The starting design was an antibody Fv against an archaeal molybdopterin synthase sulfur carrier subunit. Nothing here was measured: all structures and outcomes are computed predictions.

Target: MPECVYQAAPPAQAMTSITVHVLAFGPAAERLGGRHHTKDVQQGTTAGALAVSLGLEDWLSMGMALAINGERVERDTVLGDGVELALLPPVSGG

Starting design: VH: QVQLVQSGAEVKKPGASVKVSCKASGYTFTDDFIHWVRQAPGQGLEWMGYIDPEDGRTKYNEKFRGKATMTSDTSASTAYMELSSLRSDDTAVYYCARNGDDSLGYGYWGQGTTVTVSS VL: DIVMTQSPSTLSASVGDRVTITCKASQDILDHLAWYQQKPGKAPKLLISDASKLASGVPSRFSGSGSGTEFTLTISSLQPDDFATYFCQQNYDSPVTFGQGTKLEIK

Structure prediction before any mutation:
Amino acid sequence: MPECVYQAAPPAQAMTSITVHVLAFGPAAERLGGRHHTKDVQQGTTAGALAVSLGLEDWLSMGMALAINGERVERDTVLGDGVELALLPPVSGG
Amino acid sequence: QVQLVQSGAEVKKPGASVKVSCKASGYTFTDDFIHWVRQAPGQGLEWMGYIDPEDGRTKYNEKFRGKATMTSDTSASTAYMELSSLRSDDTAVYYCARNGDDSLGYGYWGQGTTVTVSS
Amino acid sequence: DIVMTQSPSTLSASVGDRVTITCKASQDILDHLAWYQQKPGKAPKLLISDASKLASGVPSRFSGSGSGTEFTLTISSLQPDDFATYFCQQNYDSPVTFGQGTKLEIK
């Protein structure tokens, strides 16, 4: 992992905003009222934190998966500018 | 250019029904939901519900359950909303809308369909 | 249902004025708030999403702020084209709800 820039928590006016594209599937799309959303967040925001900002914290706790570029990621994964974050609700398995 | 074009104004008597259409163009119709919003004369905006054109699933505001029926025809890229058992207080402008490209806010709106219910 | 309450209901102002419209939510909606402008006989037009994100093509004199339960729309220098009715909207939870509207009139 590259070293974090120690300026990651500067005064709010100095924080760099990044753009993340959100793609919601199935029940997540129903919860959000749509499939596509673009979210502007501070640099350093994790995939899990973005999902919480969408009101989906309980869904994460119940196992909603997160993916970037088709690959599953963990909730503490730091988001990059311009990535697509997919919200994949849990599949009830047997 | 995303465009939503609605059917024309309707004048109906109480007890009748009306079916409003919303033809989408400029994007893949099944990519996102079509929402329906009404505005009674002199009133604000009320969300009525949505249809997901991909699978036809709907969600209704409870206030309009039984009054509104939302359907879609993917081959015609068209969403429909039928209002049944019309009453004078169903007089309103009815809009279809889609999320904007970069937000869950409604960035694209039809021009509105005025439905007038009078004796 | 989440109730959205706007104030004021009617606002009279002159070209060049700074105008602020407020919207209060009955519960925490995070930043899930949009602002719309509507002119008579026309569909609403999205101005702001996510409380503060300016929609494409909207003049920079429009700005939004707030989170949680209190939100504001500000027009920094009112133009003739800005006389319209403004609505806030939450999309945090179903049913989606709008504020009752604020009519901005020429003084």

Numbering is sequential along each chain, and binder residues are marked VH or VL. VH surrounded the target's G33–R35 loop, with CDR-H1 supplying hydrogen bonds and packing, and CDR-H2 forming salt bridges to target E30 and R35. CDR-H3 lay against the following strand, while VL reached target R31, H37–K39, S53 and L54. Each trial began from the best design so far, called the parent.

## Trial 1

VH T30E+F33S+D102L altered three contact residues. VH T30 and D102 had made backbone hydrogen bonds to target R35 and T38 respectively, and VH F33 had covered target A29, E30, G33 and G34.

Our model suggested that these mutations greatly hindered recognition. No reliable pose emerged, so losing the aromatic ring is only one possible cause.

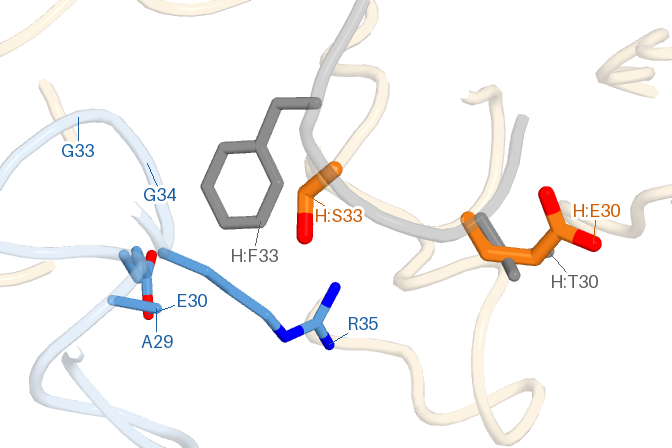
VH F33S+T30E with target A29, E30 and G33–R35 (old side chains gray, new orange, target blue). These views use one predicted model apiece and draw its polar contacts as dashes; some don't hold up in repeat predictions, and the text doesn't count them.

## Trial 2

VL L30Y+D31K+H32S reworked CDR-L1. VL L30 had touched target S53, VL D31 had paired with target K39, and VL H32 had contacted target L54 and the S53 backbone.

The modelled complex appeared less stable than the parent. In a shifted pose, the tyrosine met target D58, the serine bonded to target R31, and the lysine found no partner. VH lost hydrogen bonds to target R35, which probably outweighed its new contacts.

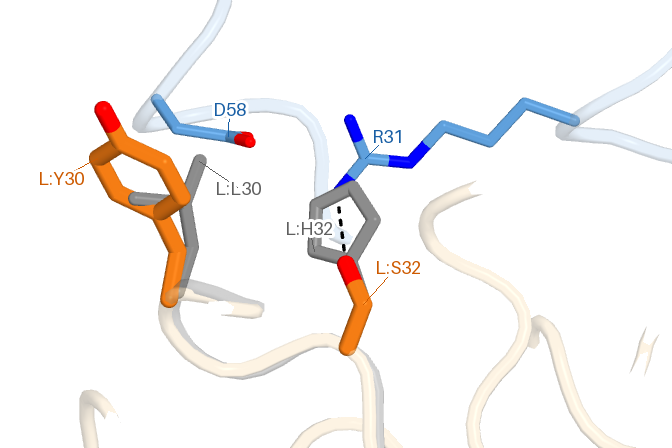
VL L30Y+H32S with target R31 and D58, the old binder overlaid on the new pose.

## Trial 3

VH F33V+S103G replaced the ring covering target A29, E30, G33 and G34, and a serine grazing target H36 and H37.

The complex was predicted to form far less readily, and its pose was uncertain. Valine may be too small to replace phenylalanine, although glycine could also have loosened CDR-H3.

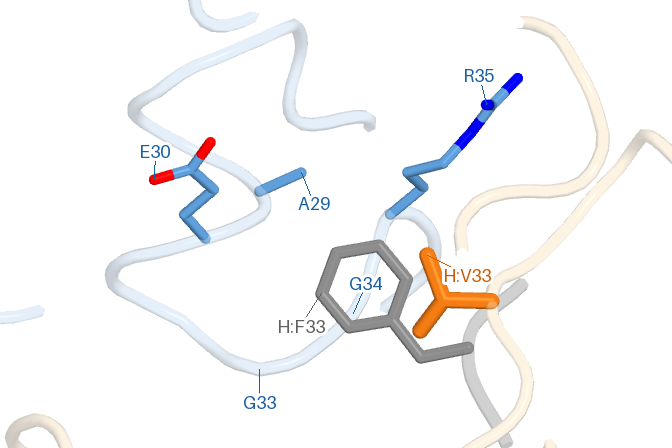
VH F33V with target A29, E30 and G33–R35.

## Trial 4

This trial combined VH D31N with VL L30I+Y92K. The VH D31 backbone had bonded to target R35 and H36, and the VL Y92 backbone to target R31. VL L30 had rested on target S53.

The prediction placed it below the parent. The isoleucine kept its contact, but the asparagine bonded only to target H36 and the lysine merely brushed target R31. VH D102 also lost its bond to target T38, so reduced backbone bonding is a plausible cause.

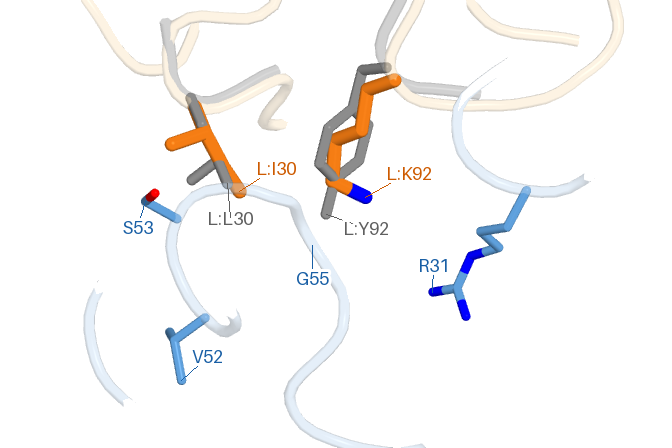
VL L30I+Y92K with target R31, V52, S53 and G55.

## Trial 5

VH D52Y+N99K+S103I replaced an aspartate paired with target R35, an asparagine bonded to the target G33 backbone, and the serine near target H36 and H37.

Predicted binding suffered badly. Without a dependable pose, contacts could not explain why, though a lost salt bridge and crowding are both plausible.

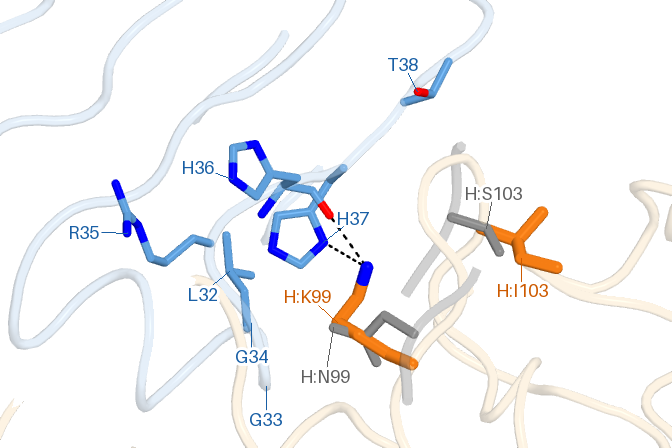
VH N99K+S103I with target L32–T38.

## Trial 6

VL L30D+D31W changed the leucine against target S53 and the aspartate paired with target K39.

Our model suggested poorer recognition. The tryptophan lay on target E57, while the new aspartate sat near target D58, probably repelling it. The pose shifted, and VH T30, D31 and D32 again lost their hydrogen bonds to target R35.

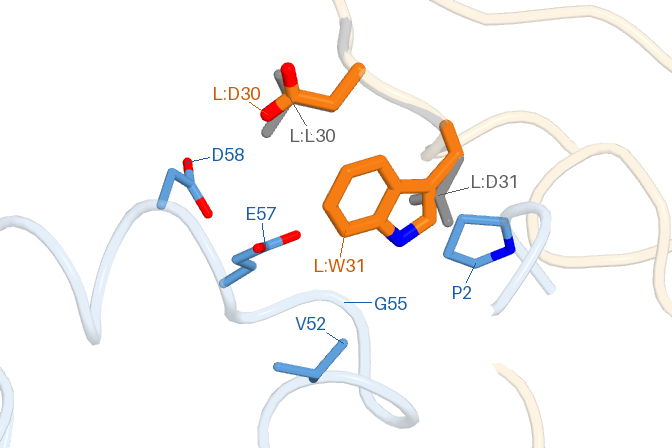
VL D31W+L30D with target P2, V52, G55, E57 and D58, the old binder overlaid on the new pose.

## Trial 7

VH D55Y came with VL H32L. The aspartate had no lasting contact, while the histidine had touched target L54 and bonded to the target S53 backbone.

The modelled complex appeared more stable, and this design became the parent. The leucine still met target L54, and the tyrosine skimmed target R35. VH D32 and Y50 gained bonds to the target backbone at H36 and E30, though VH D102 lost its bond to target T38. Hydrophobic leucine-to-leucine packing may have helped, but neither mutation was tested alone.

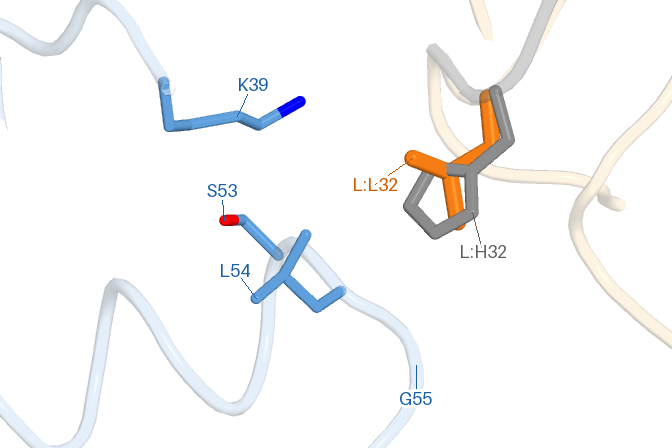
VL H32L with target K39 and S53–G55.

## Trial 8

VH Y55D+L104A and VL L32H reverted the residues beside target R35 and L54 and shortened a leucine resting on target H37.

The complex was predicted to form far less readily. The aspartate paired with target R35, but the alanine and histidine both met target R31, and CDR-H1 lost contacts with target G34 and R35. The larger side chain at VH 104 may have held the binder in register, though the reversions confound this.

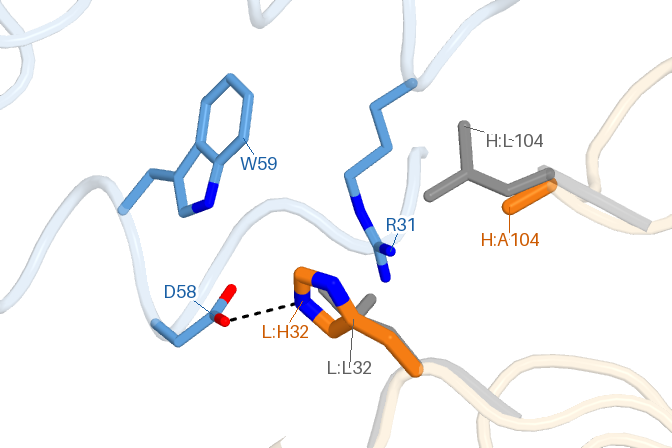
VL L32H and VH L104A with target R31, D58 and W59, the old binder overlaid on the new pose.

## Trial 9

VH L104D and VL L32N put polar residues in place of the leucines on target H37 and L54.

The prediction placed this about level with the parent, which was retained. The aspartate hydrogen-bonded to target H37 and took over the salt bridge to target K39 from VL D31. The asparagine bonded to the target S53 backbone but left target L54. Gains and losses may have cancelled.

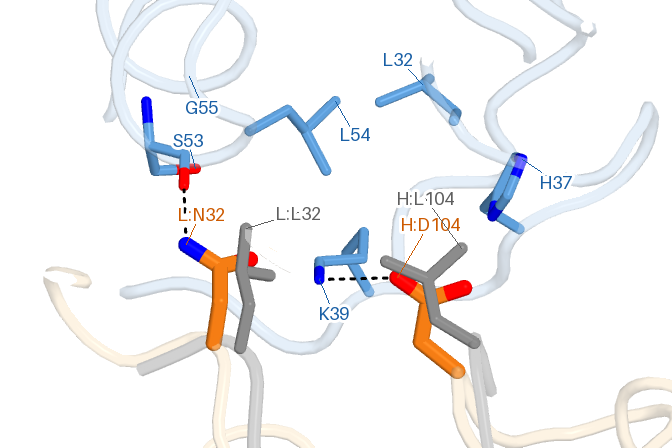
VH L104D and VL L32N with target L32, H37, K39 and S53–G55.

## Trial 10

VH D31E+H35Y came with VL Y92D. VH D31 had bonded to target R35 and H36, VH H35 to the target G33 backbone, and VL Y92 to target R31.

Predicted binding fell sharply. VL D92 gained a salt bridge to target R31, but VH Y35 lacked the histidine's hydrogen bond, and VH D32 lost hold of target G34 and R35. Tyrosine may be too bulky so close to the target backbone.

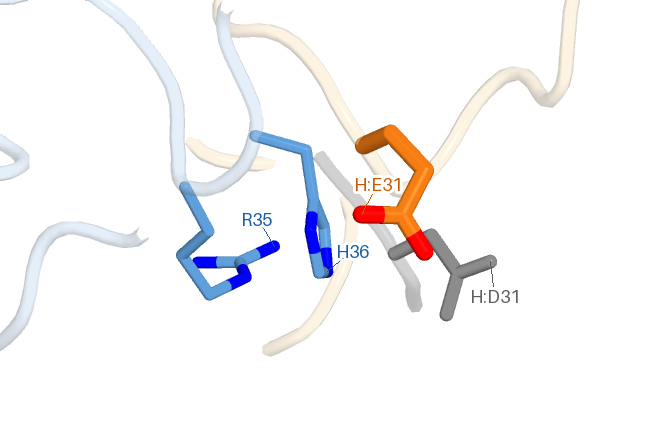
VH D31E with target R35 and H36.

## Trial 11

VH T30S+N99S trimmed a threonine whose backbone bonded to target R35 and an asparagine now lightly touching target G33, G34, H36 and H37.

Our model suggested that the pair hindered recognition. VH S30 kept the bond, but VH S99 grazed only target G33, and VH D32 lost contacts with target G34–H36. The original side chains may have braced their neighbours.

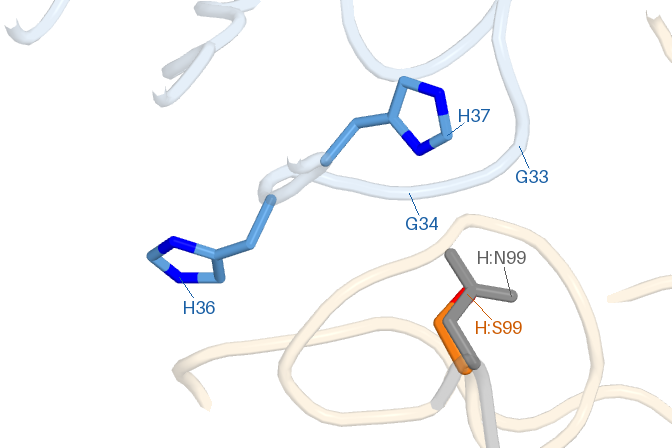
VH N99S with target G33, G34, H36 and H37.

## Trial 12

VH L104D again replaced the leucine on target H37, now alongside VL S94G, at a position with no steady contact.

The modelled complex appeared more stable, making this the new parent. The aspartate again engaged target H37 and K39, and VL D93 paired with target R31, while the glycine found no partner. A carboxylate suits this histidine–lysine patch, but the contrast with trial 9 suggests that keeping VL L32, adding glycine's flexibility, or both also mattered.

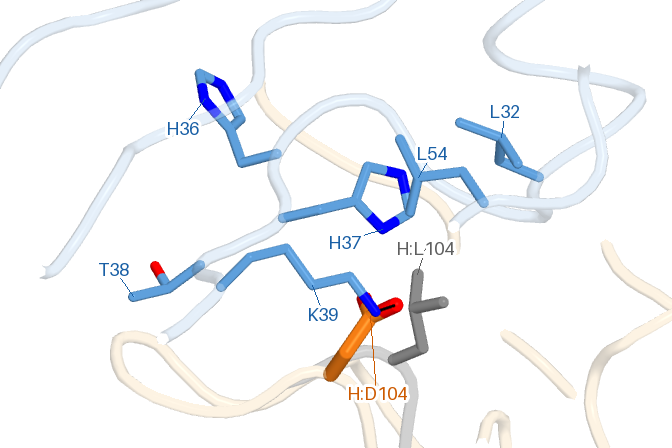
VH L104D with target L32, H36–K39 and L54.

## Trial 13

VH D32Y came with VL L30I+D50S. VH D32 had nestled against target G34 and R35, bonding to the target backbone at R35 and H36. VL L30 had touched target S53, and VL D50 had paired with target K39.

The complex was predicted to form far less readily. The tyrosine only leaned on target H36, the isoleucine made glancing contacts, and the serine replaced the salt bridge with a hydrogen bond. VH D31 also lost its backbone bonds, suggesting that the ring pried CDR-H1 away.

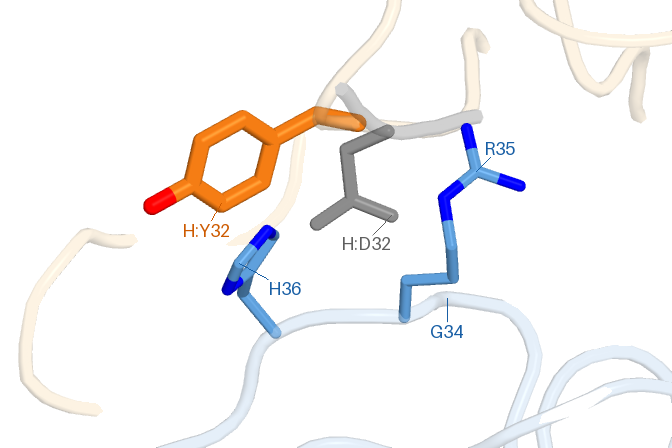
VH D32Y with target G34–H36.

## Trial 14

VH S103D accompanied VL D31S+V96R. VH S103 had grazed target T38, VL D31 now only brushed target S53, and VL V96 had no regular contact.

The prediction placed this above the parent, and all three mutations were carried forward. VL R96 bonded to the target backbone at R31 and L32 despite target R31's like charge, and VH N99 gained a bond to the target H36 backbone. The other two mutated residues added no contacts, so arginine's reach is the likeliest explanation, though it was not isolated.

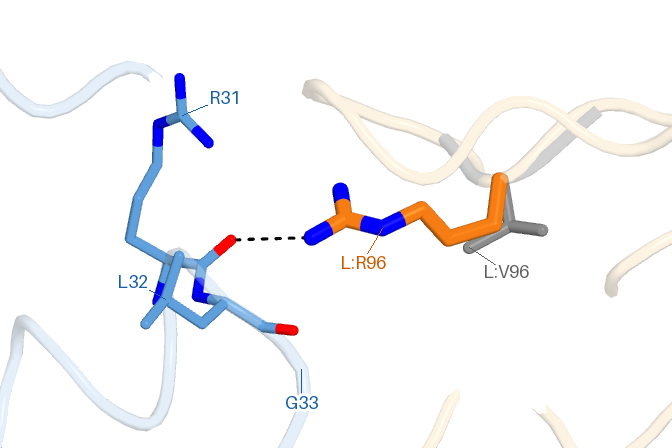
VL V96R with target R31–G33.

## Trial 15

VH D104A and VL P95T+R96V replaced the aspartate holding target H37 and K39, a proline without steady contacts, and the arginine bonded to target R31 and L32.

Predicted binding weakened. The alanine scarcely reached target K39, and neither new VL residue engaged the target. Losing both polar anchors probably explains this, although removing proline may also have mattered.

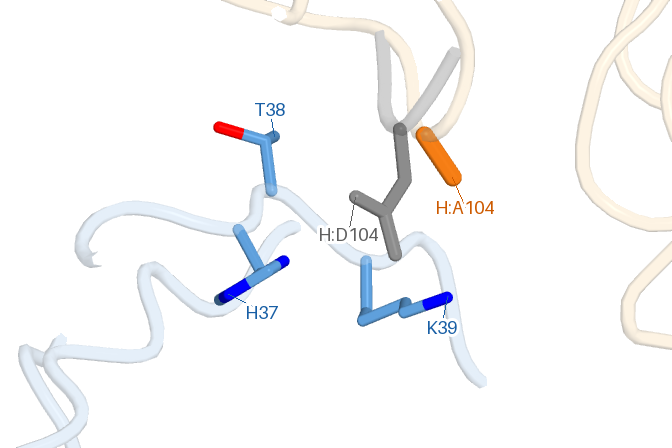
VH D104A with target H37–K39.

## The resulting design

The best design came from trial 14 and was predicted to be far better than the start, with a confidently modelled interface. It carried VH D55Y+S103D+L104D and VL D31S+H32L+S94G+V96R.

Final design: VH: QVQLVQSGAEVKKPGASVKVSCKASGYTFTDDFIHWVRQAPGQGLEWMGYIDPEYGRTKYNEKFRGKATMTSDTSASTAYMELSSLRSDDTAVYYCARNGDDDDGYGYWGQGTTVTVSS VL: DIVMTQSPSTLSASVGDRVTITCKASQDILSLLAWYQQKPGKAPKLLISDASKLASGVPSRFSGSGSGTEFTLTISSLQPDDFATYFCQQNYDGPRTFGQGTKLEIK

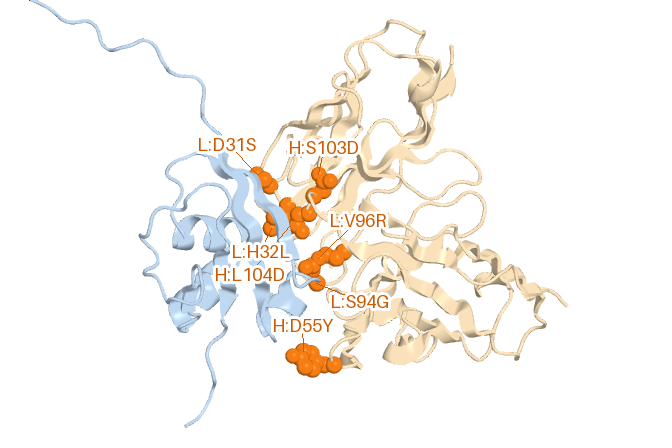
The final complex, with the target pale blue, the binder pale orange and the mutated side chains as orange spheres.

## What the target wants

The predictions favored a close fit to the target's G33–H36 backbone, where glycines leave the main chain exposed. That fit used compact polar residues at VH D32, H35 and N99, an aromatic ring at VH F33, and backbone bonds from VH T30 and D31. VH D52 and R57 supplied opposite charges for target R35 and E30.

Around this core, the favored designs had aspartate at VH 104 for target H37 and K39, leucine at VL 32 for target L54, and a long hydrogen-bond donor at VL 96. Acidic VL D50 and D93 complemented target K39 and R31.

The predictions disfavored combinations that shrank VH F33, put alanine at VH 104, replaced VH N99, introduced tyrosine at VH 32, 35 or 52, or placed large aromatics at VL 30 or 31. Because mutations came in groups, these preferences are inferences. The most consistent thing to avoid was loosening CDR-H1 from target G34–H36: new contacts elsewhere never made up for it.